# Shaping a nanobody against an alcohol dehydrogenase domain

The surface this nanobody covers combines a short helical stretch with neighbouring loops, where hydrophobic side chains sit among charged ones and exposed backbone. It belongs to an alcohol dehydrogenase catalytic domain-containing protein from Bacillales.

Target sequence: MKALKLYGVEDLRYEDNEKPVIESANDVIVKVRATGICGSDTSRYKKMGPYIQGMPFGHEFSGVVDAIGSDVTHVNLGDKVTGCPAIPCYQCEYCLKGEYARCEKLFVIGSYEPGSFAEYVKLPAQNVL

Starting nanobody: QVQLQESGGGLVQAGGSLRLSCAASGTLRDLEYVGWYRQAPGKERELVAGINIRGRTNYADSVKSRFTISRDNAKNTVYLQMNSLKPEDTAVYYCAAVSIRNPYDDYWGQGTQVTVSS

Predicted structure:
């Protein structure tokens, strides 16, 4: 798949990247139709540089469900969806209480895992809306 | 609000070592990313090393194998261990961070001078 990959400050490249695959029963893969750019993306491009070399960033998107894991029940293939970009671990004491904003390992799509500046993005079903 | 304070800079001979510290006023768990940047006189600021909330690290090619970034969440501190220092490592070193709670805000320290004499 094609993706926008950051290799350094202001070193953004349009390249082939490995398409995401279902690895967990709660994974959802979305074919990206639109992706937004916010101030944090501009800051990463102009000032901060890549958190992970060559990883696609971006966290605001809409698209169409392309694949679902075996435990996914609230969305179907072909559904028009968006994603909540803050991804909790779903396993810590705060997550088990439903207090996801306090997750001990909370991250944003594109900071630790590949983001939405690509043809496809993978995220947990719980983050798909 | 997060405040960052660098320490551990100084004058060192080539081949020597320094350890920089970046102390955060808030909890380190709210910082999705912490990076060390440097700026030499007359040059643009460059990324030296970064560490994310999950402990993944990134290094500039010029410092790989010589520098090590680490984080201590209990002390709210990120460290840069700088070994085998060279005169070209002379710069002001800045700590910078991005909060997961306030993703539009990046936070920068005041900087600490590192001078490597030949």
């Amino acid at each position: 798949m094609k993706a926008l990959k950051l290799y350094g400050v202001e070193d953004l490249r349009y390249e082939d990247n490995e398409k995401p695959v279902i690895e967990s029963a709660n994974d959802v893969i979305v074919k990206v139709r639109a992706t937004g750019i916010c101030g944090s993306d501009t800051s990463r491009y102009k000032k901060m540089g890549p958190y992970i070399q060559g990883m696609p960033f971006g966290h605001e998107f809409s698209g169409v469900v392309d694949a679902i894991g075996s435990d996914v029940t609230h969305v179907n293939l072909g559904d028009k969806v968006t994603g909540c970009p803050a991804i909790p671990c779903y396993q810590c004491e705060y997550c088990l209480k439903g207090e996801y904003a306090r997750c001990e390992k909370l991250f944003v799509i594109g900071s630790y895992e590949p983001g939405s500046f690509a043809e496809y993005v993978k995220l947990p079903a719980q983050n798909v809306l | 609000q997060v405040q960052l304070q660098e320490s551990g800079g100084g004058l060192v001979q080539a081949g020597g070592s320094l350890r920089l510290s970046c102390a955060a006023s808030g909890t380190l768990r709210d910082l999705e990313y912490v990076g060390w940047y440097r700026q030499a006189p007359g040059k643009e600021r460059e990324l030296v090393a970064g560490i994310n909330i999950r402990g993944r690290t990134n290094y500039a090619d010029s410092v790989k194998s010589r520098f090590t970034i680490s984080r201590d969440n209990a002390k709210n501190t990120v460290y840069l261990q700088m070994n085998s220092l060279k005169p070209e490592d002379t710069a002001v070193y800045y700590c910078a961070a991005v909060s997961i709670r306030n993703p539009y805000d990046d936070y920068w320290g005041q900087g600490t001078q590192v001078t490597v004499s030949s």

All structures and outcomes here are computed, with no binding measured. Numbering runs sequentially along each chain, not by an antibody scheme. Mutations are always in the binder, and each trial is compared with the baseline, the best design so far.

## Trial 1

Q: E32 in CDR1 hydrogen-bonds to the target's S111 and V108 backbone. R54 in CDR2 bonds to the target's K105 backbone and rests against F107 and Y112, while P103 in CDR3 grazes its S40. What do E32F, R54F and P103R do?

A: The set is predicted to be harmful, leaving no reliable binding pose. Phenylalanine cannot make those side-chain hydrogen bonds, which may be why.

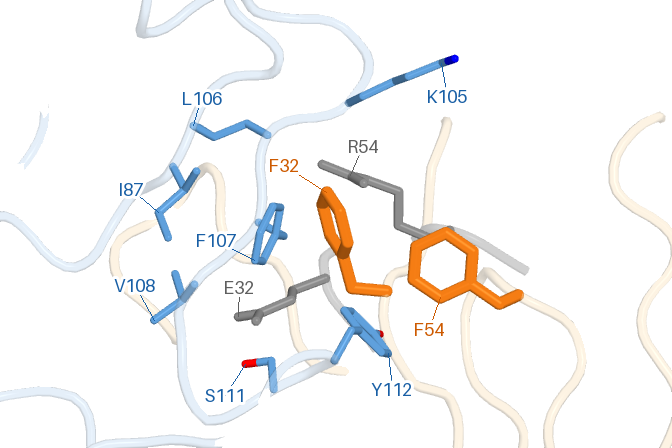
E32F and R54F near the target's K105, F107, V108 and S111, with old side chains gray, new ones orange and target residues blue. Here and below, any dashes link polar atoms that lie close in one sampled model; the text counts only contacts that most of the models share.

## Trial 2

Q: N52 in CDR2 leans on the target's Y112, and Y104 in CDR3 on its C38. How do N52Q and Y104L fare?

A: The pair is predicted to be helpful and becomes the baseline. Q52 still meets Y112, while L104 lies against the target's G39. A smaller hydrophobic group may fit there more easily, though either mutation could be responsible.

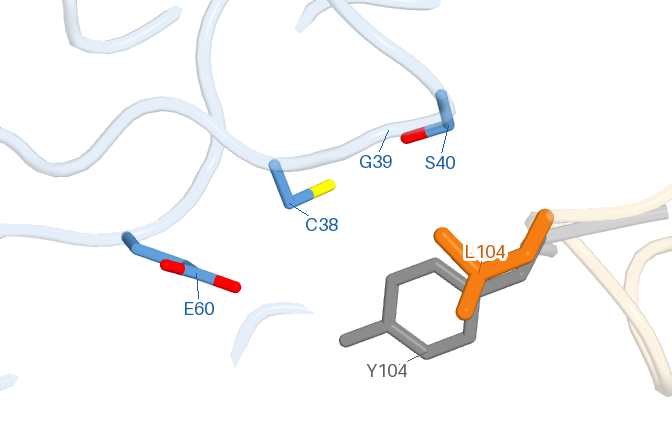
Y104L beside the target's C38, G39 and S40.

## Trial 3

Q: Y33 in CDR1 contacts the target's M48 and Y51. In CDR3, A96 brushes that methionine and D106 forms a salt bridge with the target's K47. What follows from Y33H, A96R and D106F?

A: This combination is predicted to be very harmful, with no trustworthy pose. It removes the lysine's acidic partner and adds a bulky positive group near methionine, both plausible costs.

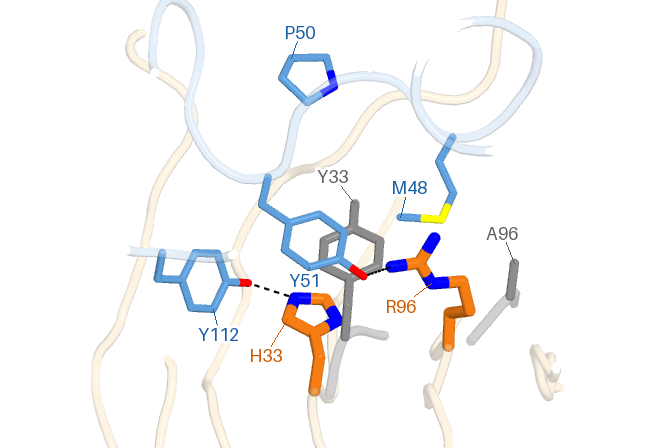
Y33H and A96R with the target's M48, P50 and Y51.

## Trial 4

Q: What about A96V and D106L, which put hydrophobic groups in place of the light touch on the target's M48 and the bridge to its K47?

A: They too are predicted to be very harmful, and the docking becomes uncertain. Losing the salt bridge is a suspect shared with the previous trial, but so is enlarging A96.

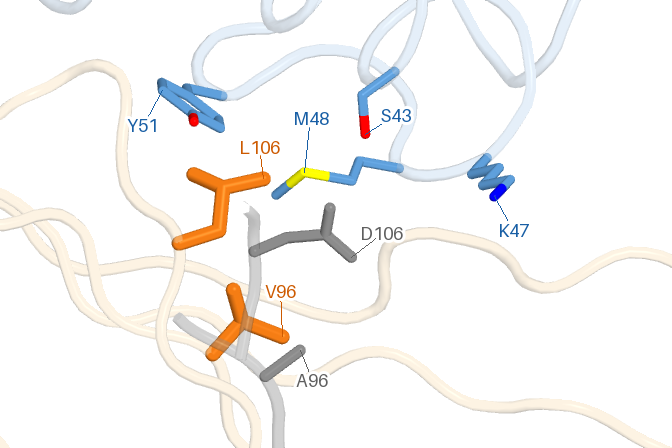
D106L and A96V near the target's S43, K47 and M48.

## Trial 5

Q: Y33 sits against the target's M48 and Y51, and I100 in CDR3 against its L106, F107 and V108. What comes of Y33N and I100V?

A: The result is predicted to be strongly harmful, without a dependable pose. Both side chains shrink, probably covering these hydrophobic patches less well.

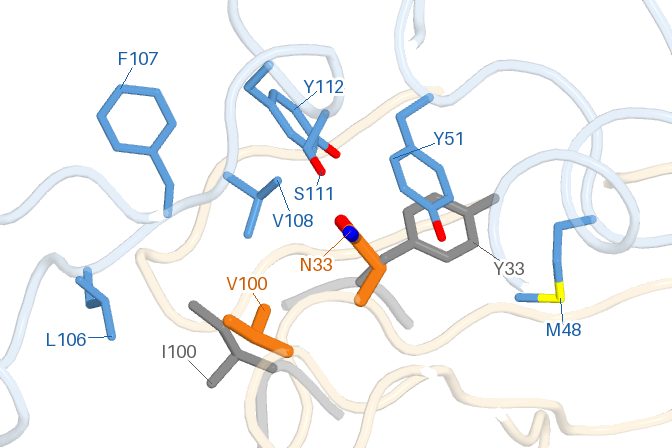
Y33N and I100V with the target's M48, Y51, L106, F107 and V108.

## Trial 6

Q: Q52 touches the target's Y112, R54 engages its K105, F107 and Y112, and D106 pairs with its K47. What is the effect of Q52R, R54H and D106Y?

A: The trio is predicted to be very harmful, and no convincing complex emerges. Histidine lacks arginine's reach and tyrosine lacks aspartate's charge, so several anchors may fail together.

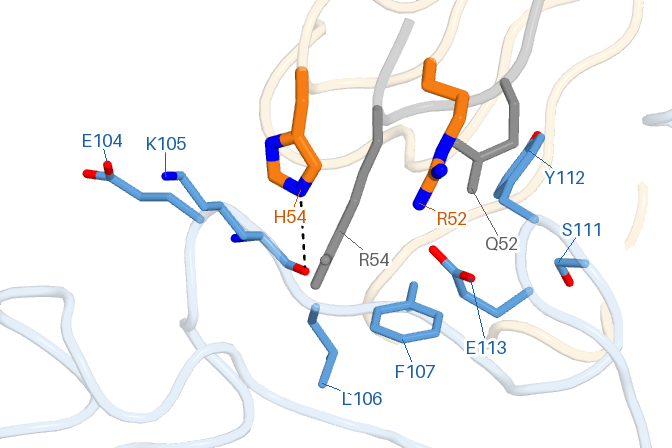
R54H and Q52R near the target's K105, F107 and Y112.

## Trial 7

Q: E32 hydrogen-bonds to the target's V108 backbone and S111, while L104 rests on its G39. How do E32Y and L104T compare?

A: They are predicted to be harmful. Y32 lies against the target's Y51 and S111 without the hydrogen bonds, and T104 still touches G39. Ring packing may be a poor substitute for glutamate's polar grip.

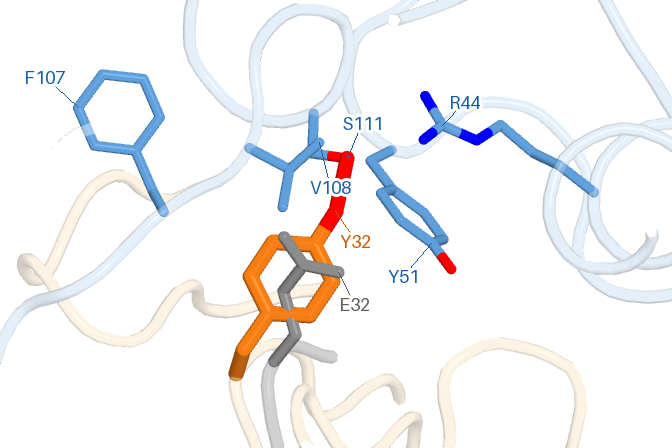
E32Y among the target's Y51, V108 and S111.

## Trial 8

Q: R56 in CDR2 contacts the target's I52 and Y112, bonding to the tyrosine's backbone. V98 in CDR3 touches the target's M48. What happens with R56N and V98L?

A: This pair is predicted to be very harmful, and the binder has no reliable placement. Asparagine may be too short to span the gap, or leucine may crowd M48.

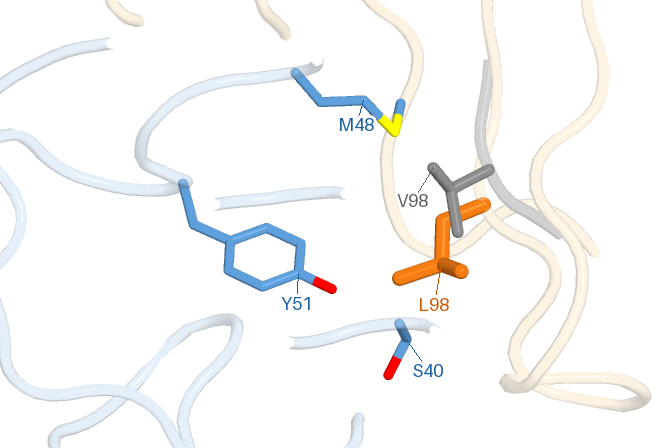
V98L near the target's S40, M48 and Y51.

## Trial 9

Q: With R56 on the target's I52 and Y112, and I100 on its L106, F107 and V108, what do R56Q and I100F bring?

A: The change is predicted to be harmful. Q56 keeps only Y112, without the hydrogen bond, and F100 keeps only L106. The binder's Q52 and L104 lose their contacts, although A96 gains M48. The ring may fit this patch less well than branched isoleucine.

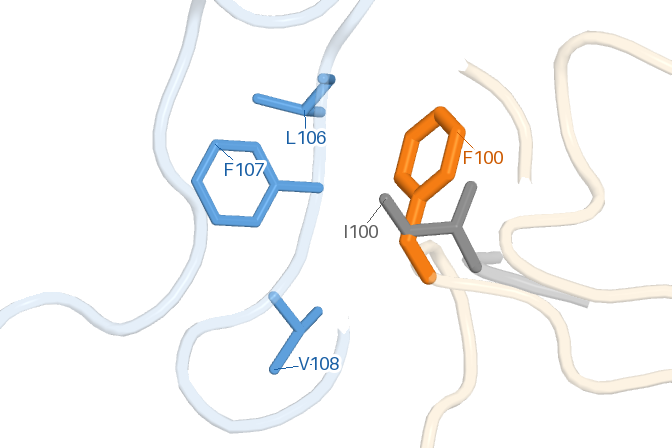
I100F beside the target's L106, F107 and V108.

## Trial 10

Q: N58 in CDR2 hydrogen-bonds to the target's P50 backbone, and P103 skims its S40. Where do N58D and P103A lead?

A: Together they are predicted to be helpful, and both enter the baseline. D58 bonds to the target's Q53 backbone, while A103 makes no lasting contact. The binder's L104 moves from G39 to S40 and V108, its I53 gains K105, and V98 loosens from M48. Removing proline may let CDR3 resettle, but neither mutation is tested alone.

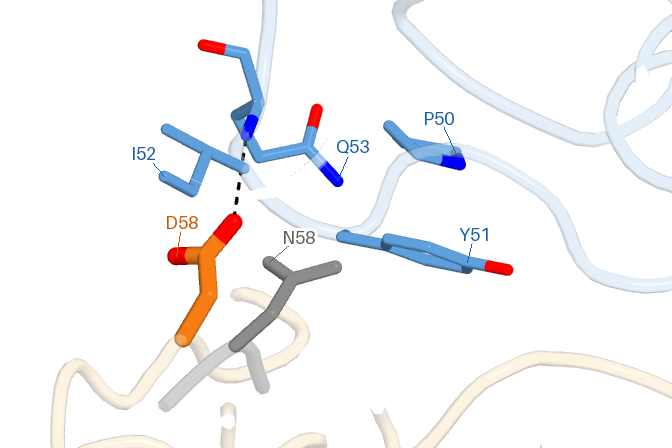
N58D alongside the target's P50, Y51, I52 and Q53.

## Trial 11

Q: Y33 covers the target's M48 and Y51, which V98 now only grazes. What results from Y33E and V98I?

A: These mutations are predicted to be very harmful, giving no credible pose. A charge in place of a ring probably suits this hydrophobic patch poorly, and isoleucine may add crowding.

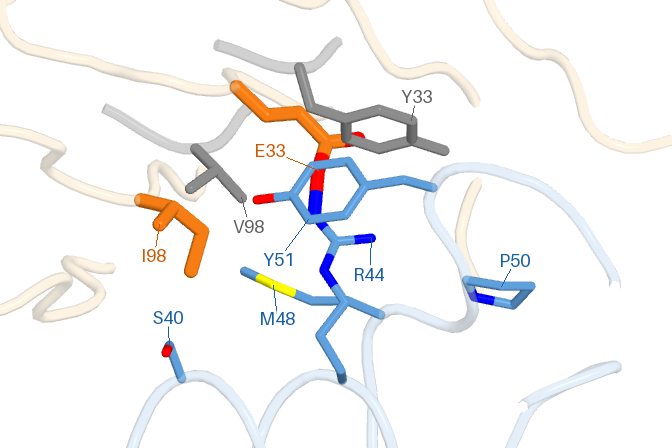
Y33E and V98I near the target's M48, P50 and Y51.

## Trial 12

Q: Y33 meets the target's M48 and Y51, R56 lies on its I52 and Y112, and D58 bonds to its Q53 backbone. How do Y33W, R56M and D58N perform?

A: The set is predicted to be very helpful and becomes the baseline. W33 presses on Y51, M56 retains I52 and Y112, and the restored N58 bonds to P50 again. V98 regains M48, while Q52 trades its Y51 contact and S111 backbone bond for packing on S111. A broad ring and a long, uncharged chain plausibly suit these nonpolar surfaces, though credit cannot be divided.

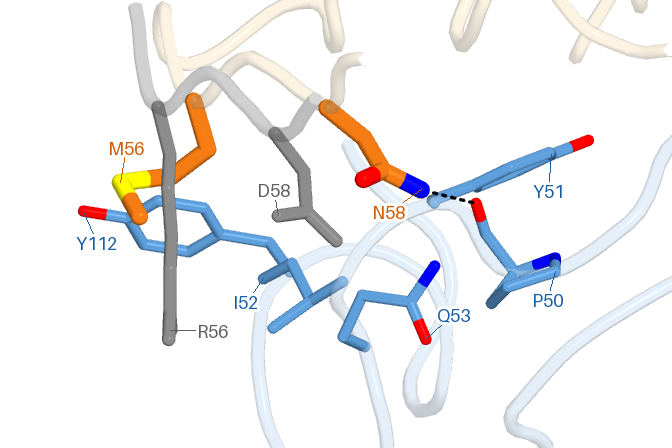
D58N and R56M with the target's P50, I52, Q53 and Y112.

## Trial 13

Q: R29 in CDR1 touches the target's E104, and the binder's L104 contacts S40 and V108. What do R29Y and L104Q do?

A: The pair is predicted to be harmful. Y29 keeps E104, and Q104 keeps its neighbours while adding a hydrogen bond to the target's H59. A96 gains M48, but E32 and Q52 stop packing on S111. The new bond may not repay the cost of burying a polar group.

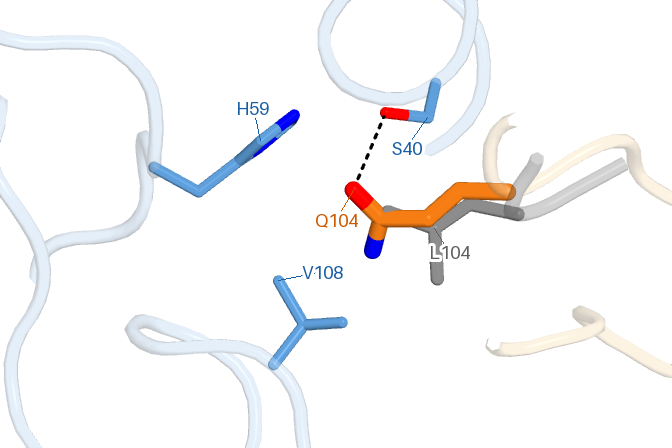
L104Q among the target's S40, H59 and V108.

## Trial 14

Q: Q52 rests on the target's S111 and Y112, N58 bonds to its P50 backbone, and V98 meets its M48. What follows from Q52N, N58Y and V98G?

A: The outcome is predicted to be very harmful, with the pose left in doubt. Asparagine at 52 allowed a pose in the starting design, so suspicion leans toward losing the amide at 58 or the side chain at 98.

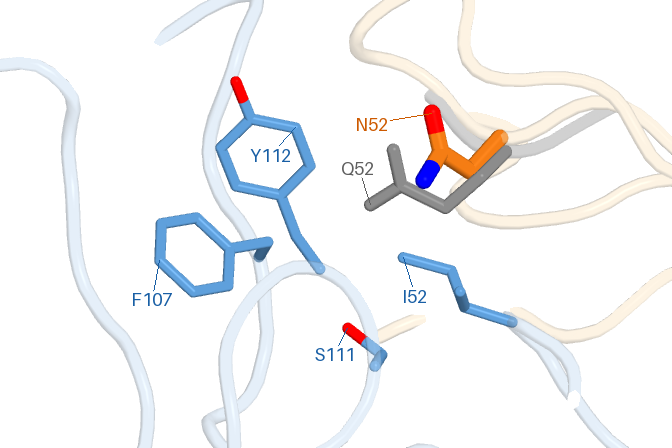
Q52N near the target's F107, S111 and Y112.

## Trial 15

Q: R29 contacts the target's E104, whereas N102 in CDR3 has no steady partner. How do R29Y and N102D fare?

A: They are predicted to be harmless, bringing no real change, so the baseline stays. Y29 still touches E104, and D102 remains unengaged. This tolerance suggests that L104Q caused the loss in trial 13.

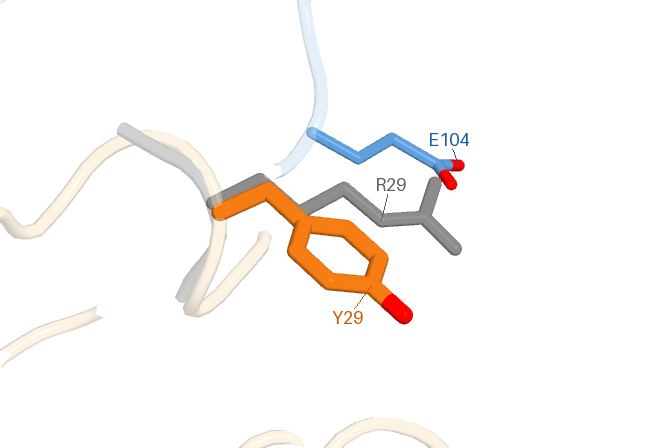
R29Y beside the target's E104.

## Trial 16

Q: R29 lies against the target's E104, and R54 bonds to its K105 backbone while contacting F107 and Y112. What comes of R29I and R54H?

A: The pair is predicted to be very harmful. I29 hardly reaches E104, and H54 keeps K105 and Y112 but loses F107 and the hydrogen bond. Q52 also loses S111, M56 loses I52, and N58 releases P50. Arginine at 54 may steady all of CDR2, though I29 could contribute.

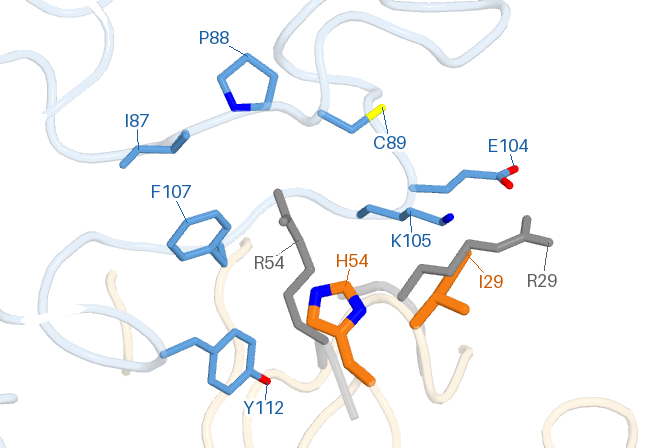
R54H and R29I near the target's E104, K105, F107 and Y112.

## What this target wants

The best design comes from trial 12 and carries Y33W, N52Q, R56M, P103A and Y104L. It is predicted to be far better than the start, with a confidently modelled interface.

Final nanobody: QVQLQESGGGLVQAGGSLRLSCAASGTLRDLEWVGWYRQAPGKERELVAGIQIRGMTNYADSVKSRFTISRDNAKNTVYLQMNSLKPEDTAVYYCAAVSIRNALDDYWGQGTQVTVSS

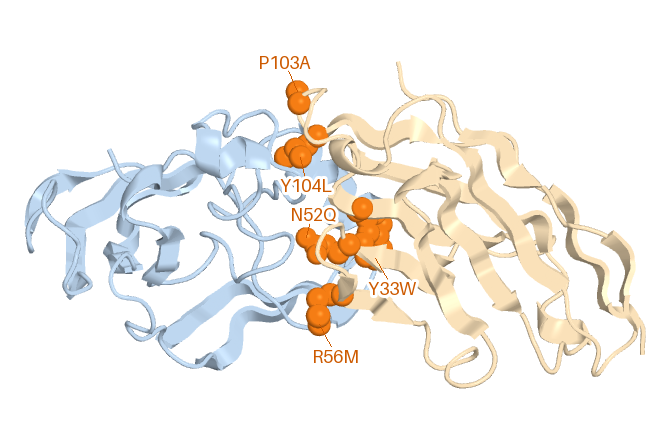
The final complex, with the target pale blue, the binder pale orange and side chains that differ from the start as orange spheres.

The predictions favor keeping the binder's polar anchors: E32 for the target's V108 backbone and S111, R54 for its K105 backbone, N58 for its P50 backbone, and D106 for its K47. Binder residues Y37 and R101, never varied, add hydrogen bonds to the target's backbone.

Around these, they favor closely fitted packing: a large aromatic at 33 on the target's Y51, glutamine at 52 and methionine at 56 on Y112, valine at 98 on M48, isoleucine at 100 on L106 through V108, and leucine at 104 near S40 and V108, preceded by alanine.

The changes to avoid are replacing the anchors with rings or hydrophobic groups, putting smaller or polar residues at 33, making 104 polar, enlarging 96, and resizing 98 or 100. Because mutations always came in groups, each of these preferences remains an inference.